# Minibinder replacements against a Psychroflexus 4'-phosphopantetheinyl transferase superfamily protein

Target sequence: MLGNDIVDLTEAKKQSNIFRPRYFDKTLTASEQYIVQQSVNPELCFWKIWTCKEAVYKSAQREFGFKSFYNPLQFNIECLKEFQAKVCYNYNIYNVDIEINNNFIYSFTSNDFKTDYCILSSQFSVLQQISTKFNQPISLNKNENGLPYLKLLSHDKICSITHHGAYFAIQYLC

Starting binder: NPMTPEEKRAEIERLAREIREIQKRLTPEQREASEVLIRKALETGSLDEMLDAAVDAEIAARRS

Predicted structure:
Amino acid sequence: MLGNDIVDLTEAKKQSNIFRPRYFDKTLTASEQYIVQQSVNPELCFWKIWTCKEAVYKSAQREFGFKSFYNPLQFNIECLKEFQAKVCYNYNIYNVDIEINNNFIYSFTSNDFKTDYCILSSQFSVLQQISTKFNQPISLNKNENGLPYLKLLSHDKICSITHHGAYFAIQYLC
Amino acid sequence: NPMTPEEKRAEIERLAREIREIQKRLTPEQREASEVLIRKALETGSLDEMLDAAVDAEIAARRS
Repeated sequence: MLGNDIVDLTEAKKQSNIFRPRYFDKTLTASEQYIVQQSVNPELCFWKIWTCKEAVYKSAQREFGFKSFYNPLQFNIECLKEFQAKVCYNYNIYNVDIEINNNFIYSFTSNDFKTDYCILSSQFSVLQQISTKFNQPISLNKNENGLPYLKLLSHDKICSITHHGAYFAIQYLC
Repeated sequence: NPMTPEEKRAEIERLAREIREIQKRLTPEQREASEVLIRKALETGSLDEMLDAAVDAEIAARRS
């Protein structure tokens, strides 16, 4: 299945106080807290872990159809590299790819399915770019379970949407 | 140095105000749940409960 998450690093610095007391205890496992503490940039490392776990949550939610509240402590980074991670949830290992630069962190699942993605400033611009790629009109709909999909003329494509600050992203099945 | 009772009460009230600002970014359902936690912490005078409420609101706002 697929799932993604984006963090606008400028907006996150303004909006979020990740160093407030107890925040790491409620968002990171003990091993993840150690990884953050050993990092040259703890805030960046935190958001890498956060986006990876959020992407896996969205993928698992679609795959298993659960409606439970997201609890970051149920997910654990098993391996964290610069552009890739492995996340454990419910005895399953998920592969996550990471696009990172000075402006944002974008994490998305890279399991067995081929996916593509588009990151721009708005839903409208992302849908227009995908529409251009497939040379047809595309709309963003939700299924009976509230999960997003792209409606094309001939078929539908499962997708995951995420937005934060200045960025809007859609990951979709190829 | 442990907080005096006055310092603790002031910090609890300061956190309540901060959380209510965060609540503006929450859904109505999340805001109601957050407000219940704030009122309980204010009534009991519990700094620990108010610190937890602040973290819960921060997490919910990031996901909203």

All structures and effects on binding described here were computed, and none was tested experimentally.

## Step 1: E58K

With E58K, the starting design was predicted to remain by far the better binder. In the binder's third helix, E58 had formed a salt bridge with target R20, hydrogen-bonded to the backbone of N17 and packed against S16 and Y23. The lysine variant could not be placed reliably on the target, plausibly because it brought a positive charge toward R20.

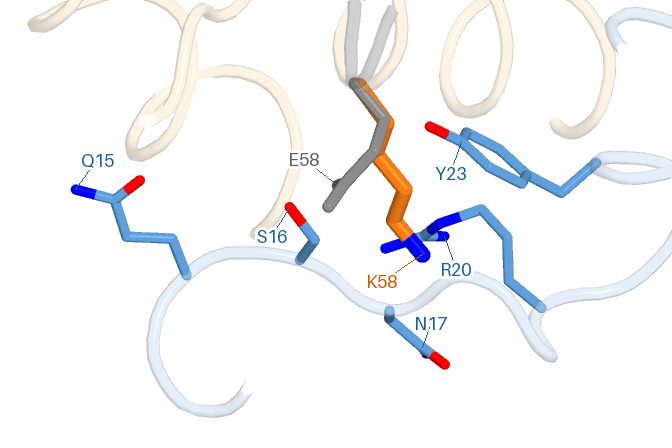
E58K overlaid on the earlier pose near target S16, N17, R20 and Y23, with the old side chain gray, the new one orange and target residues blue. Here and below, any dashes link polar atoms that lie close in one sampled model; only those that persist from model to model count as bonds in the text.

## Step 2: D48E + D56F + R63Q

D48E + D56F + R63Q, placed in the running best, shifted predicted binding unfavorably. E48 still touched target R22 but lacked the aspartate's salt bridge, and F56 gave up the salt bridge to target K26 without finding a steady partner. Q63 traded a salt bridge with target E54 for a hydrogen bond and left W50. New packing on target F69 apparently did not compensate, though no single replacement could be blamed.

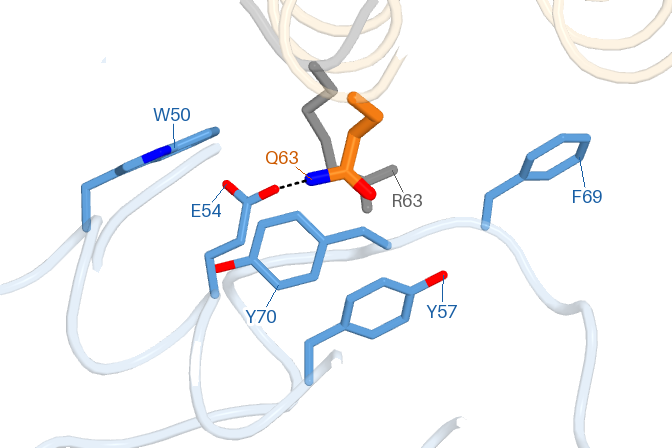
R63Q beside target W50, E54 and Y70.

## Step 3: R62F

The binder with R62F was expected to bind more avidly than the running best. Late in the third helix, R62 had paired with target D5, hydrogen-bonded to the I6 backbone and packed on W47, W50 and H164. Phenylalanine lost the polar contacts, kept the packing and added target V7 and A12. This largely nonpolar pocket seemed to suit an aromatic ring better than a charge. R62F was carried forward.

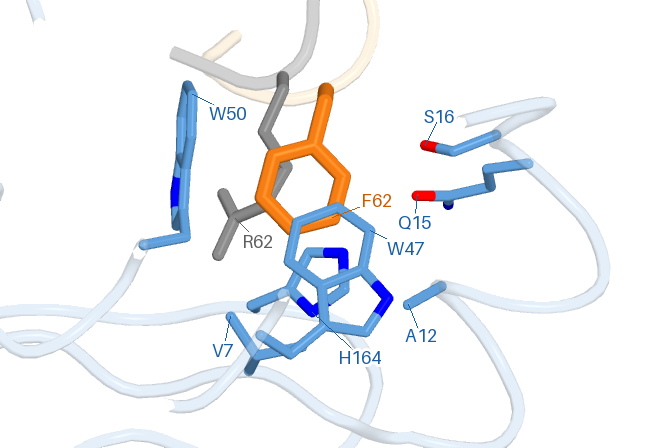
R62F among target V7, A12, W47, W50 and H164.

## Step 4: E58Y

For the E58Y variant, predicted affinity declined sharply. Tyrosine lay against target R20 and Y23, but the salt bridge, the hydrogen bond to the N17 backbone and the contact with S16 disappeared. Binder R25 also lost its hydrogen bond to target Q15. Ring packing appeared a poor substitute for the carboxylate.

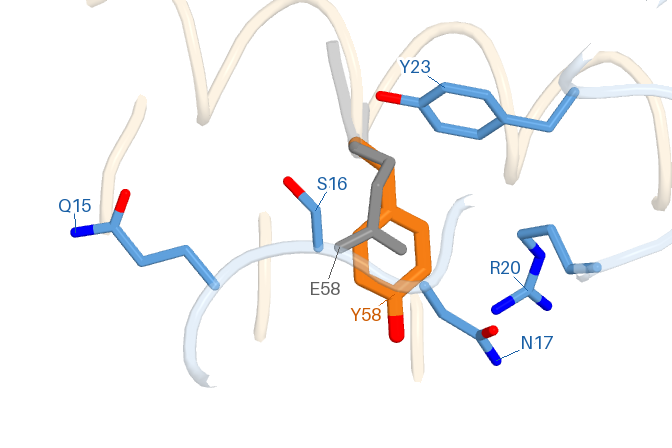
E58Y beside target S16, N17, R20 and Y23.

## Step 5: V55F

With V55F, the running best stayed far ahead in predicted binding. Midway along the third helix, V55 had nestled among target R20, R22, Y23 and K26. Phenylalanine kept Y23 and K26 and reached T27, but left both arginines, while binder D48 lost its salt bridge to R22. The ring was probably too bulky to sit where valine had.

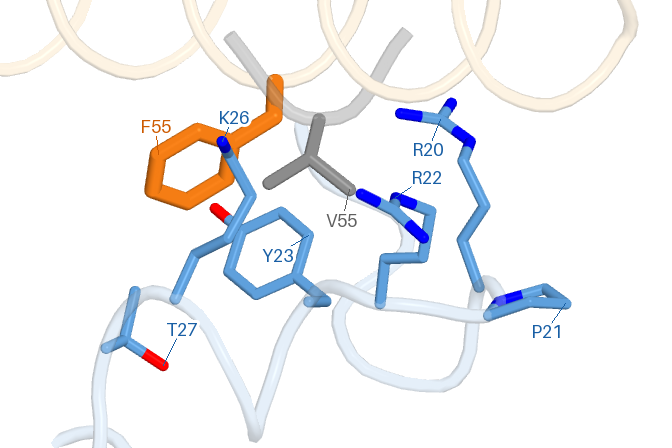
V55F among target R20, R22, Y23, K26 and T27.

## Step 6: F62Q

F62Q, introduced into the running best, moved computed binding in an unfavorable direction. Glutamine stayed on target W47 and W50 and gained a hydrogen bond to S16, but no longer touched V7, A12 or H164. Filling the pocket seemed to matter more than the added polar contact.

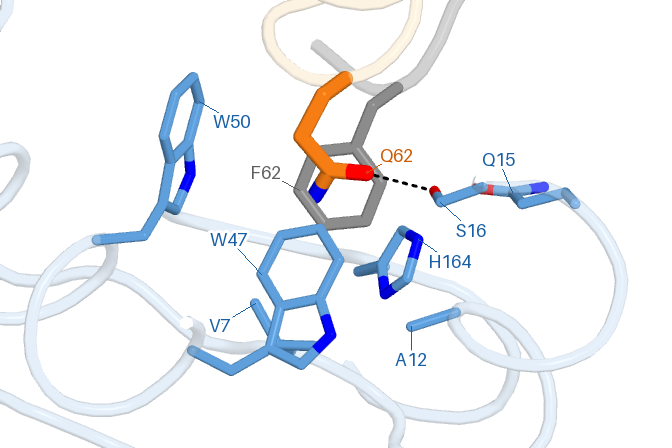
F62Q near target V7, A12, S16, W47, W50 and H164.

## Step 7: R25K

The R25K binder was expected to bind about as avidly as the running best. R25, in the first helix, had hydrogen-bonded to the backbone of target Q15, whereas lysine made no lasting contact. That bond therefore appeared to contribute little. R25 was retained.

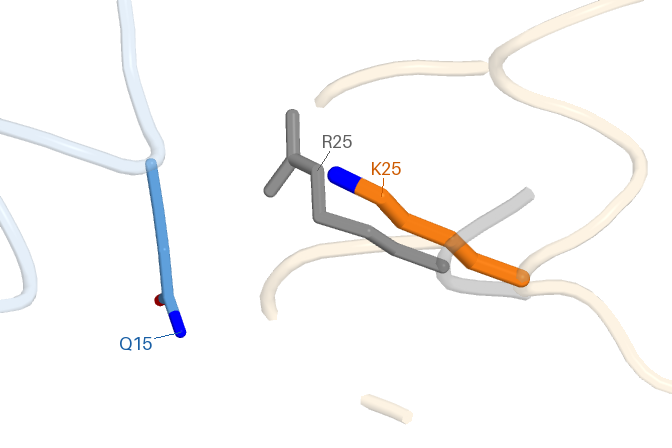
R25K beside target Q15.

## Step 8: E18Y + D48K + F62H

For E18Y + D48K + F62H, modeled affinity fell steeply, and no dependable binding arrangement emerged. The replacements removed the acids that had paired with target R20 and R22, namely E18 in the first helix and D48 in the third, and made the pocket residue more polar. K48 may also have repelled R22, but this step could not separate the effects.

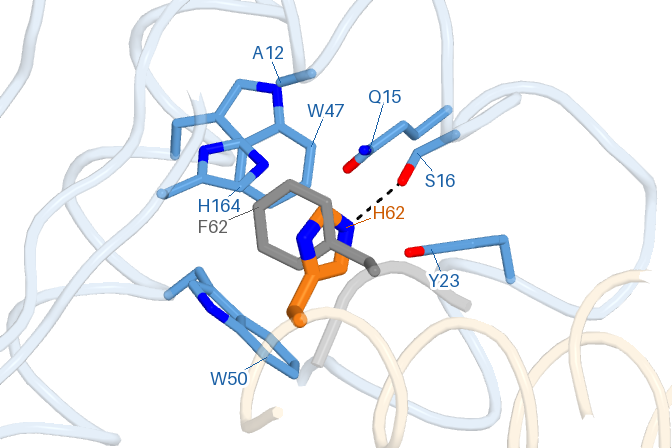
F62H, from the combined variant, near target A12, W47, W50 and H164.

## Step 9: F62H

With F62H alone, the running best was still predicted to be the better binder. Like glutamine, histidine hydrogen-bonded to target S16 and packed on W47 and W50 while losing V7, A12 and H164. A smaller, polar ring apparently could not stand in for phenylalanine. The decline was milder than in step 8, suggesting that E18Y, D48K or both had added to that loss.

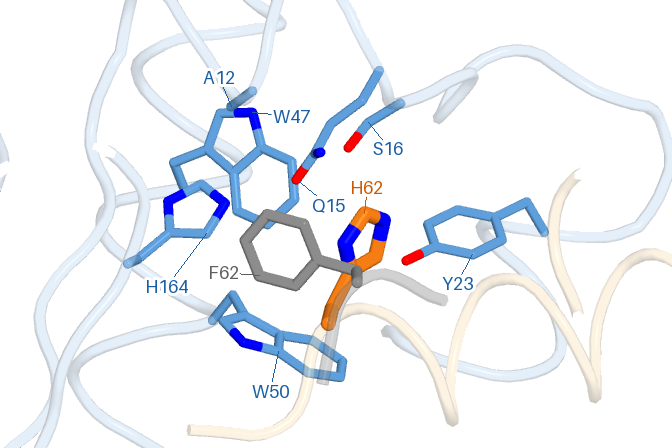
F62H near target A12, S16, W47, W50 and H164.

## Step 10: A54V

A54V left predicted binding about where it was. Both alanine and valine packed against target R20 from the third helix. Binder D52 gained packing on target K26, while binder E58 lost some on S16 and N17. The extra bulk seemed tolerated without benefit, and A54 stayed.

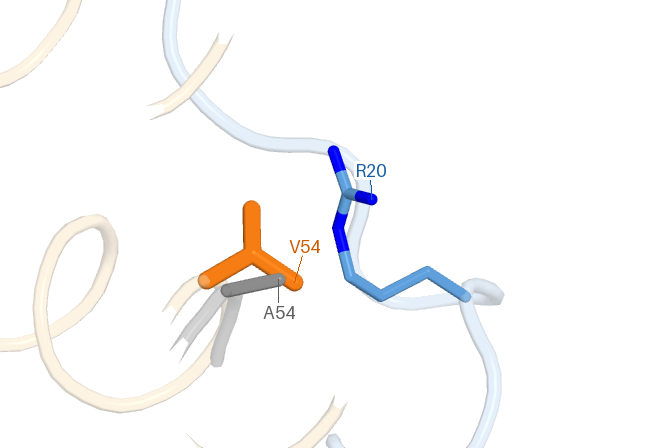
A54V beside target R20.

## Step 11: R63A

The binder with R63A was expected to bind much less avidly than the running best. In the binder's C-terminal tail, R63 had stretched across target W50 and Y70 and formed a salt bridge with target E54. Alanine only grazed W50, so losing both reach and charge was the likely cause.

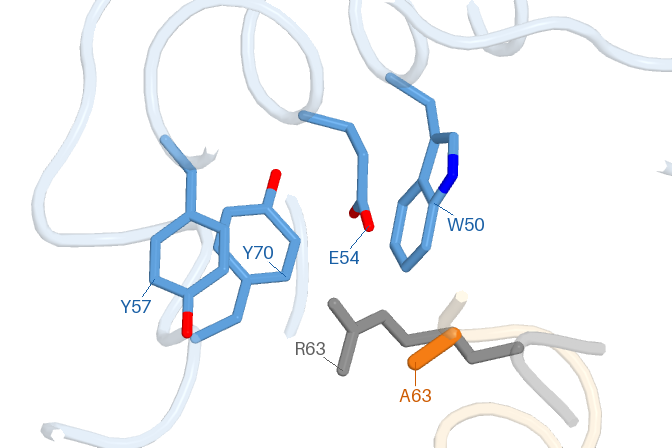
R63A near target W50, E54 and Y70.

## Step 12: R63E

For the R63E variant, computed affinity declined. Glutamate lost the salt bridge and the W50 packing, and merely brushed target Y70. Despite reversing the charge near target E54, it cost less than alanine had. Charge alone therefore could not account for this position, and the contacts did not explain the difference.

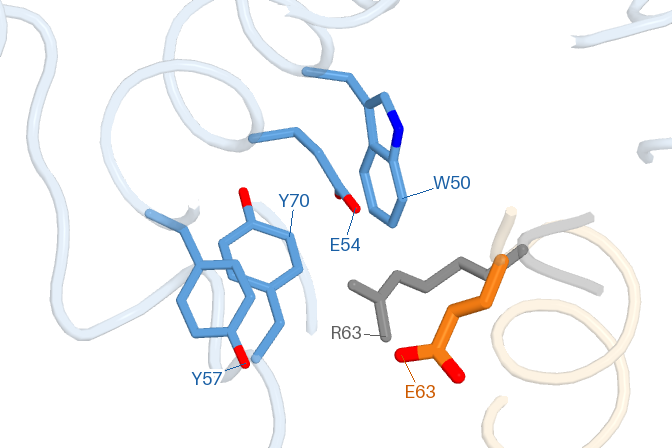
R63E near target W50, E54 and Y70.

## Step 13: E58W

Against the E58W variant, the running best kept a wide lead in predicted binding. The variant had no reliable modeled position on the target. Tryptophan removed the carboxylate that engaged target R20 and the N17 backbone, and its large ring may also have crowded the site.

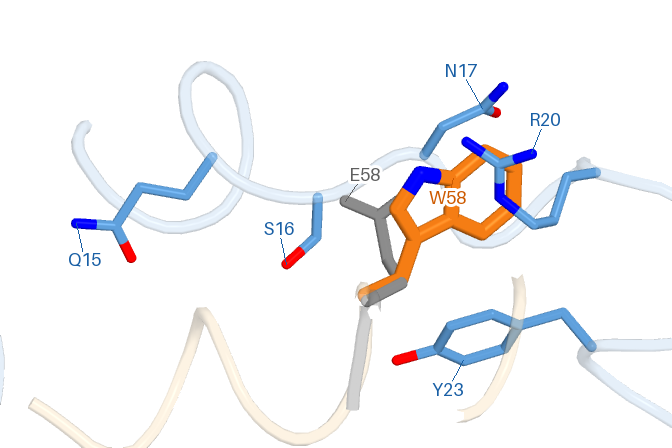
E58W overlaid on the earlier pose near target S16, N17, R20 and Y23.

## Step 14: E58R

E58R, placed in the running best, shifted predicted binding strongly for the worse. As with lysine, the complex could not be modeled with confidence. A long, positive side chain could not replace the salt bridge to target R20 and would probably repel it.

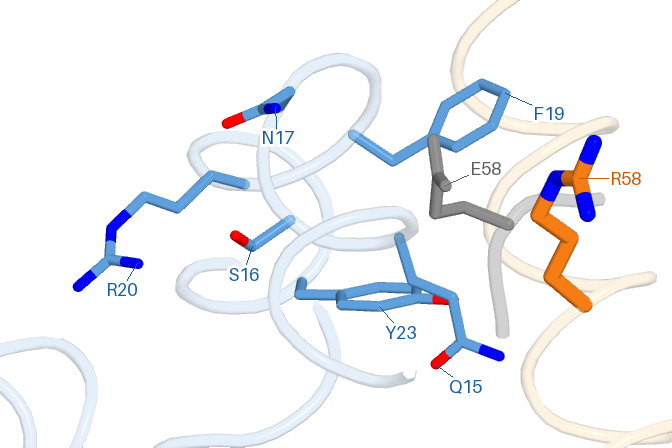
E58R near target S16, N17, F19, R20 and Y23.

## Step 15: E58D

The E58D binder was expected to bind more avidly than the running best. Aspartate preserved the salt bridge to target R20, the hydrogen bond to the N17 backbone and the packing on S16 and Y23, and it added a hydrogen bond to S16. The site appeared to need a negative charge, which the shorter side chain seemed to position better. E58D was carried forward alongside R62F.

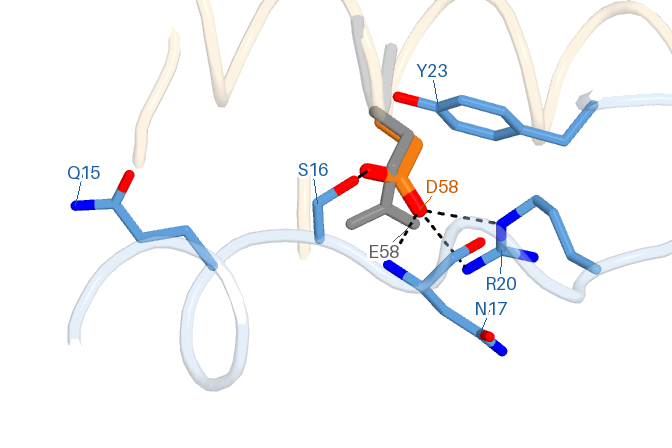
E58D beside target S16, N17, R20 and Y23.

## Step 16: D48E

For the D48E variant, predicted affinity held roughly steady. The salt bridge from D48 to target R22 gave way to a glancing contact, while binder D52 gained packing on that arginine. This may have offset the loss, or the bridge may have mattered little. The running best was unchanged.

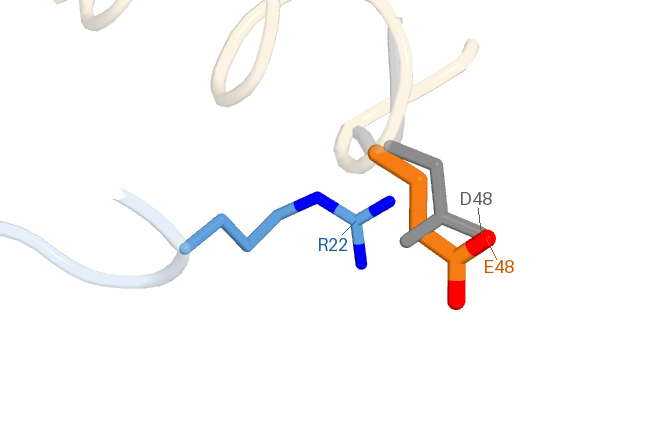
D48E beside target R22.

## Step 17: D48E + L51Q + I59T

With D48E + L51Q + I59T, all in the third helix, the running best was predicted to be outperformed. Here E48 both packed on target R22 and formed a salt bridge with it. Q51 kept leucine's contacts with target P21 and R22, and T59 stayed on Y23 while exchanging T27 for W50. Binder F62 gained packing on target S16, although binder R63 lost its salt bridge to E54 and its packing on Y70.

D48E alone had been neutral, which pointed to the other replacements or to their combination, but neither L51Q nor I59T was tried separately. All three were kept.

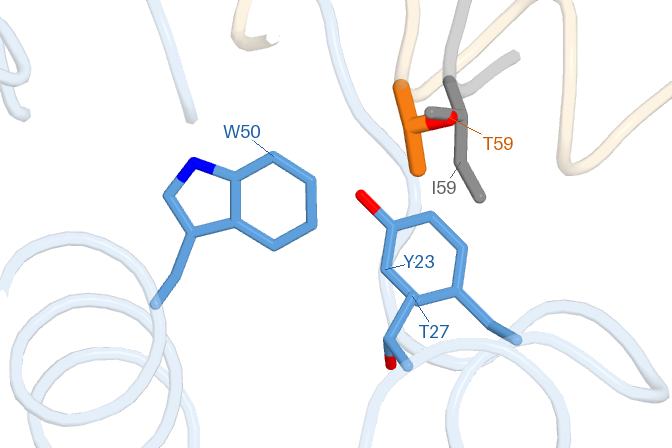
I59T near target Y23, T27 and W50.

## The overall best design

The design from step 17 was the overall best. It carried D48E + L51Q + D58 in place of E58, together with I59T + R62F, and was predicted to bind far better than the starting design, with a confidently modeled interface.

Final sequence: NPMTPEEKRAEIERLAREIREIQKRLTPEQREASEVLIRKALETGSLEEMQDAAVDADTAAFRS

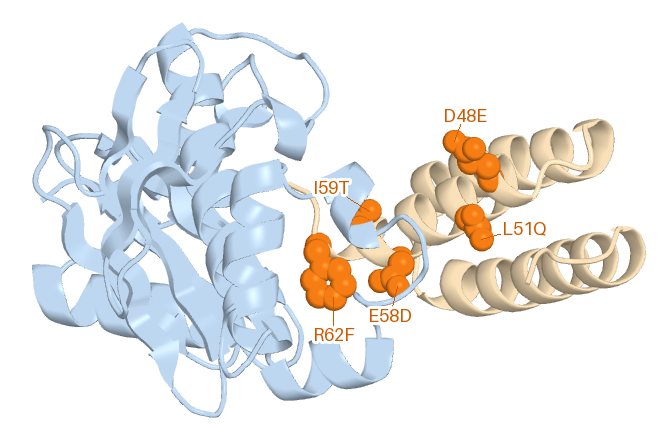
The final complex, with the target pale blue, the binder pale orange and side chains that differ from the start shown as orange spheres.

## What the predictions favored for this target

The binder's third helix carried most of the interface. The predictions favored an acid at binder position 58, preferably aspartate, facing target S16, N17 and R20. Basic and aromatic side chains there were heavily penalized. At 62 they favored phenylalanine over arginine, glutamine or histidine, filling the pocket of target V7, A12, W47, W50 and H164. At 55, compact valine did much better than phenylalanine.

Arginine at 63 was favored over alanine or glutamate, although its salt bridge was absent from the final model. There it packed on target W50 and hydrogen-bonded to the Y70 backbone, while binder S64 hydrogen-bonded to target E54.

Binder E18, E48, D52 and D56 complemented the target's basic patch of R20, R22 and K26. Combinations that removed acids from this group fared worse, so keeping them looked prudent, though their individual worth was unresolved. Q51 and T59 were supported only as part of a combination, and conservative replacements at 25, 48 and 54 made little predicted difference on their own.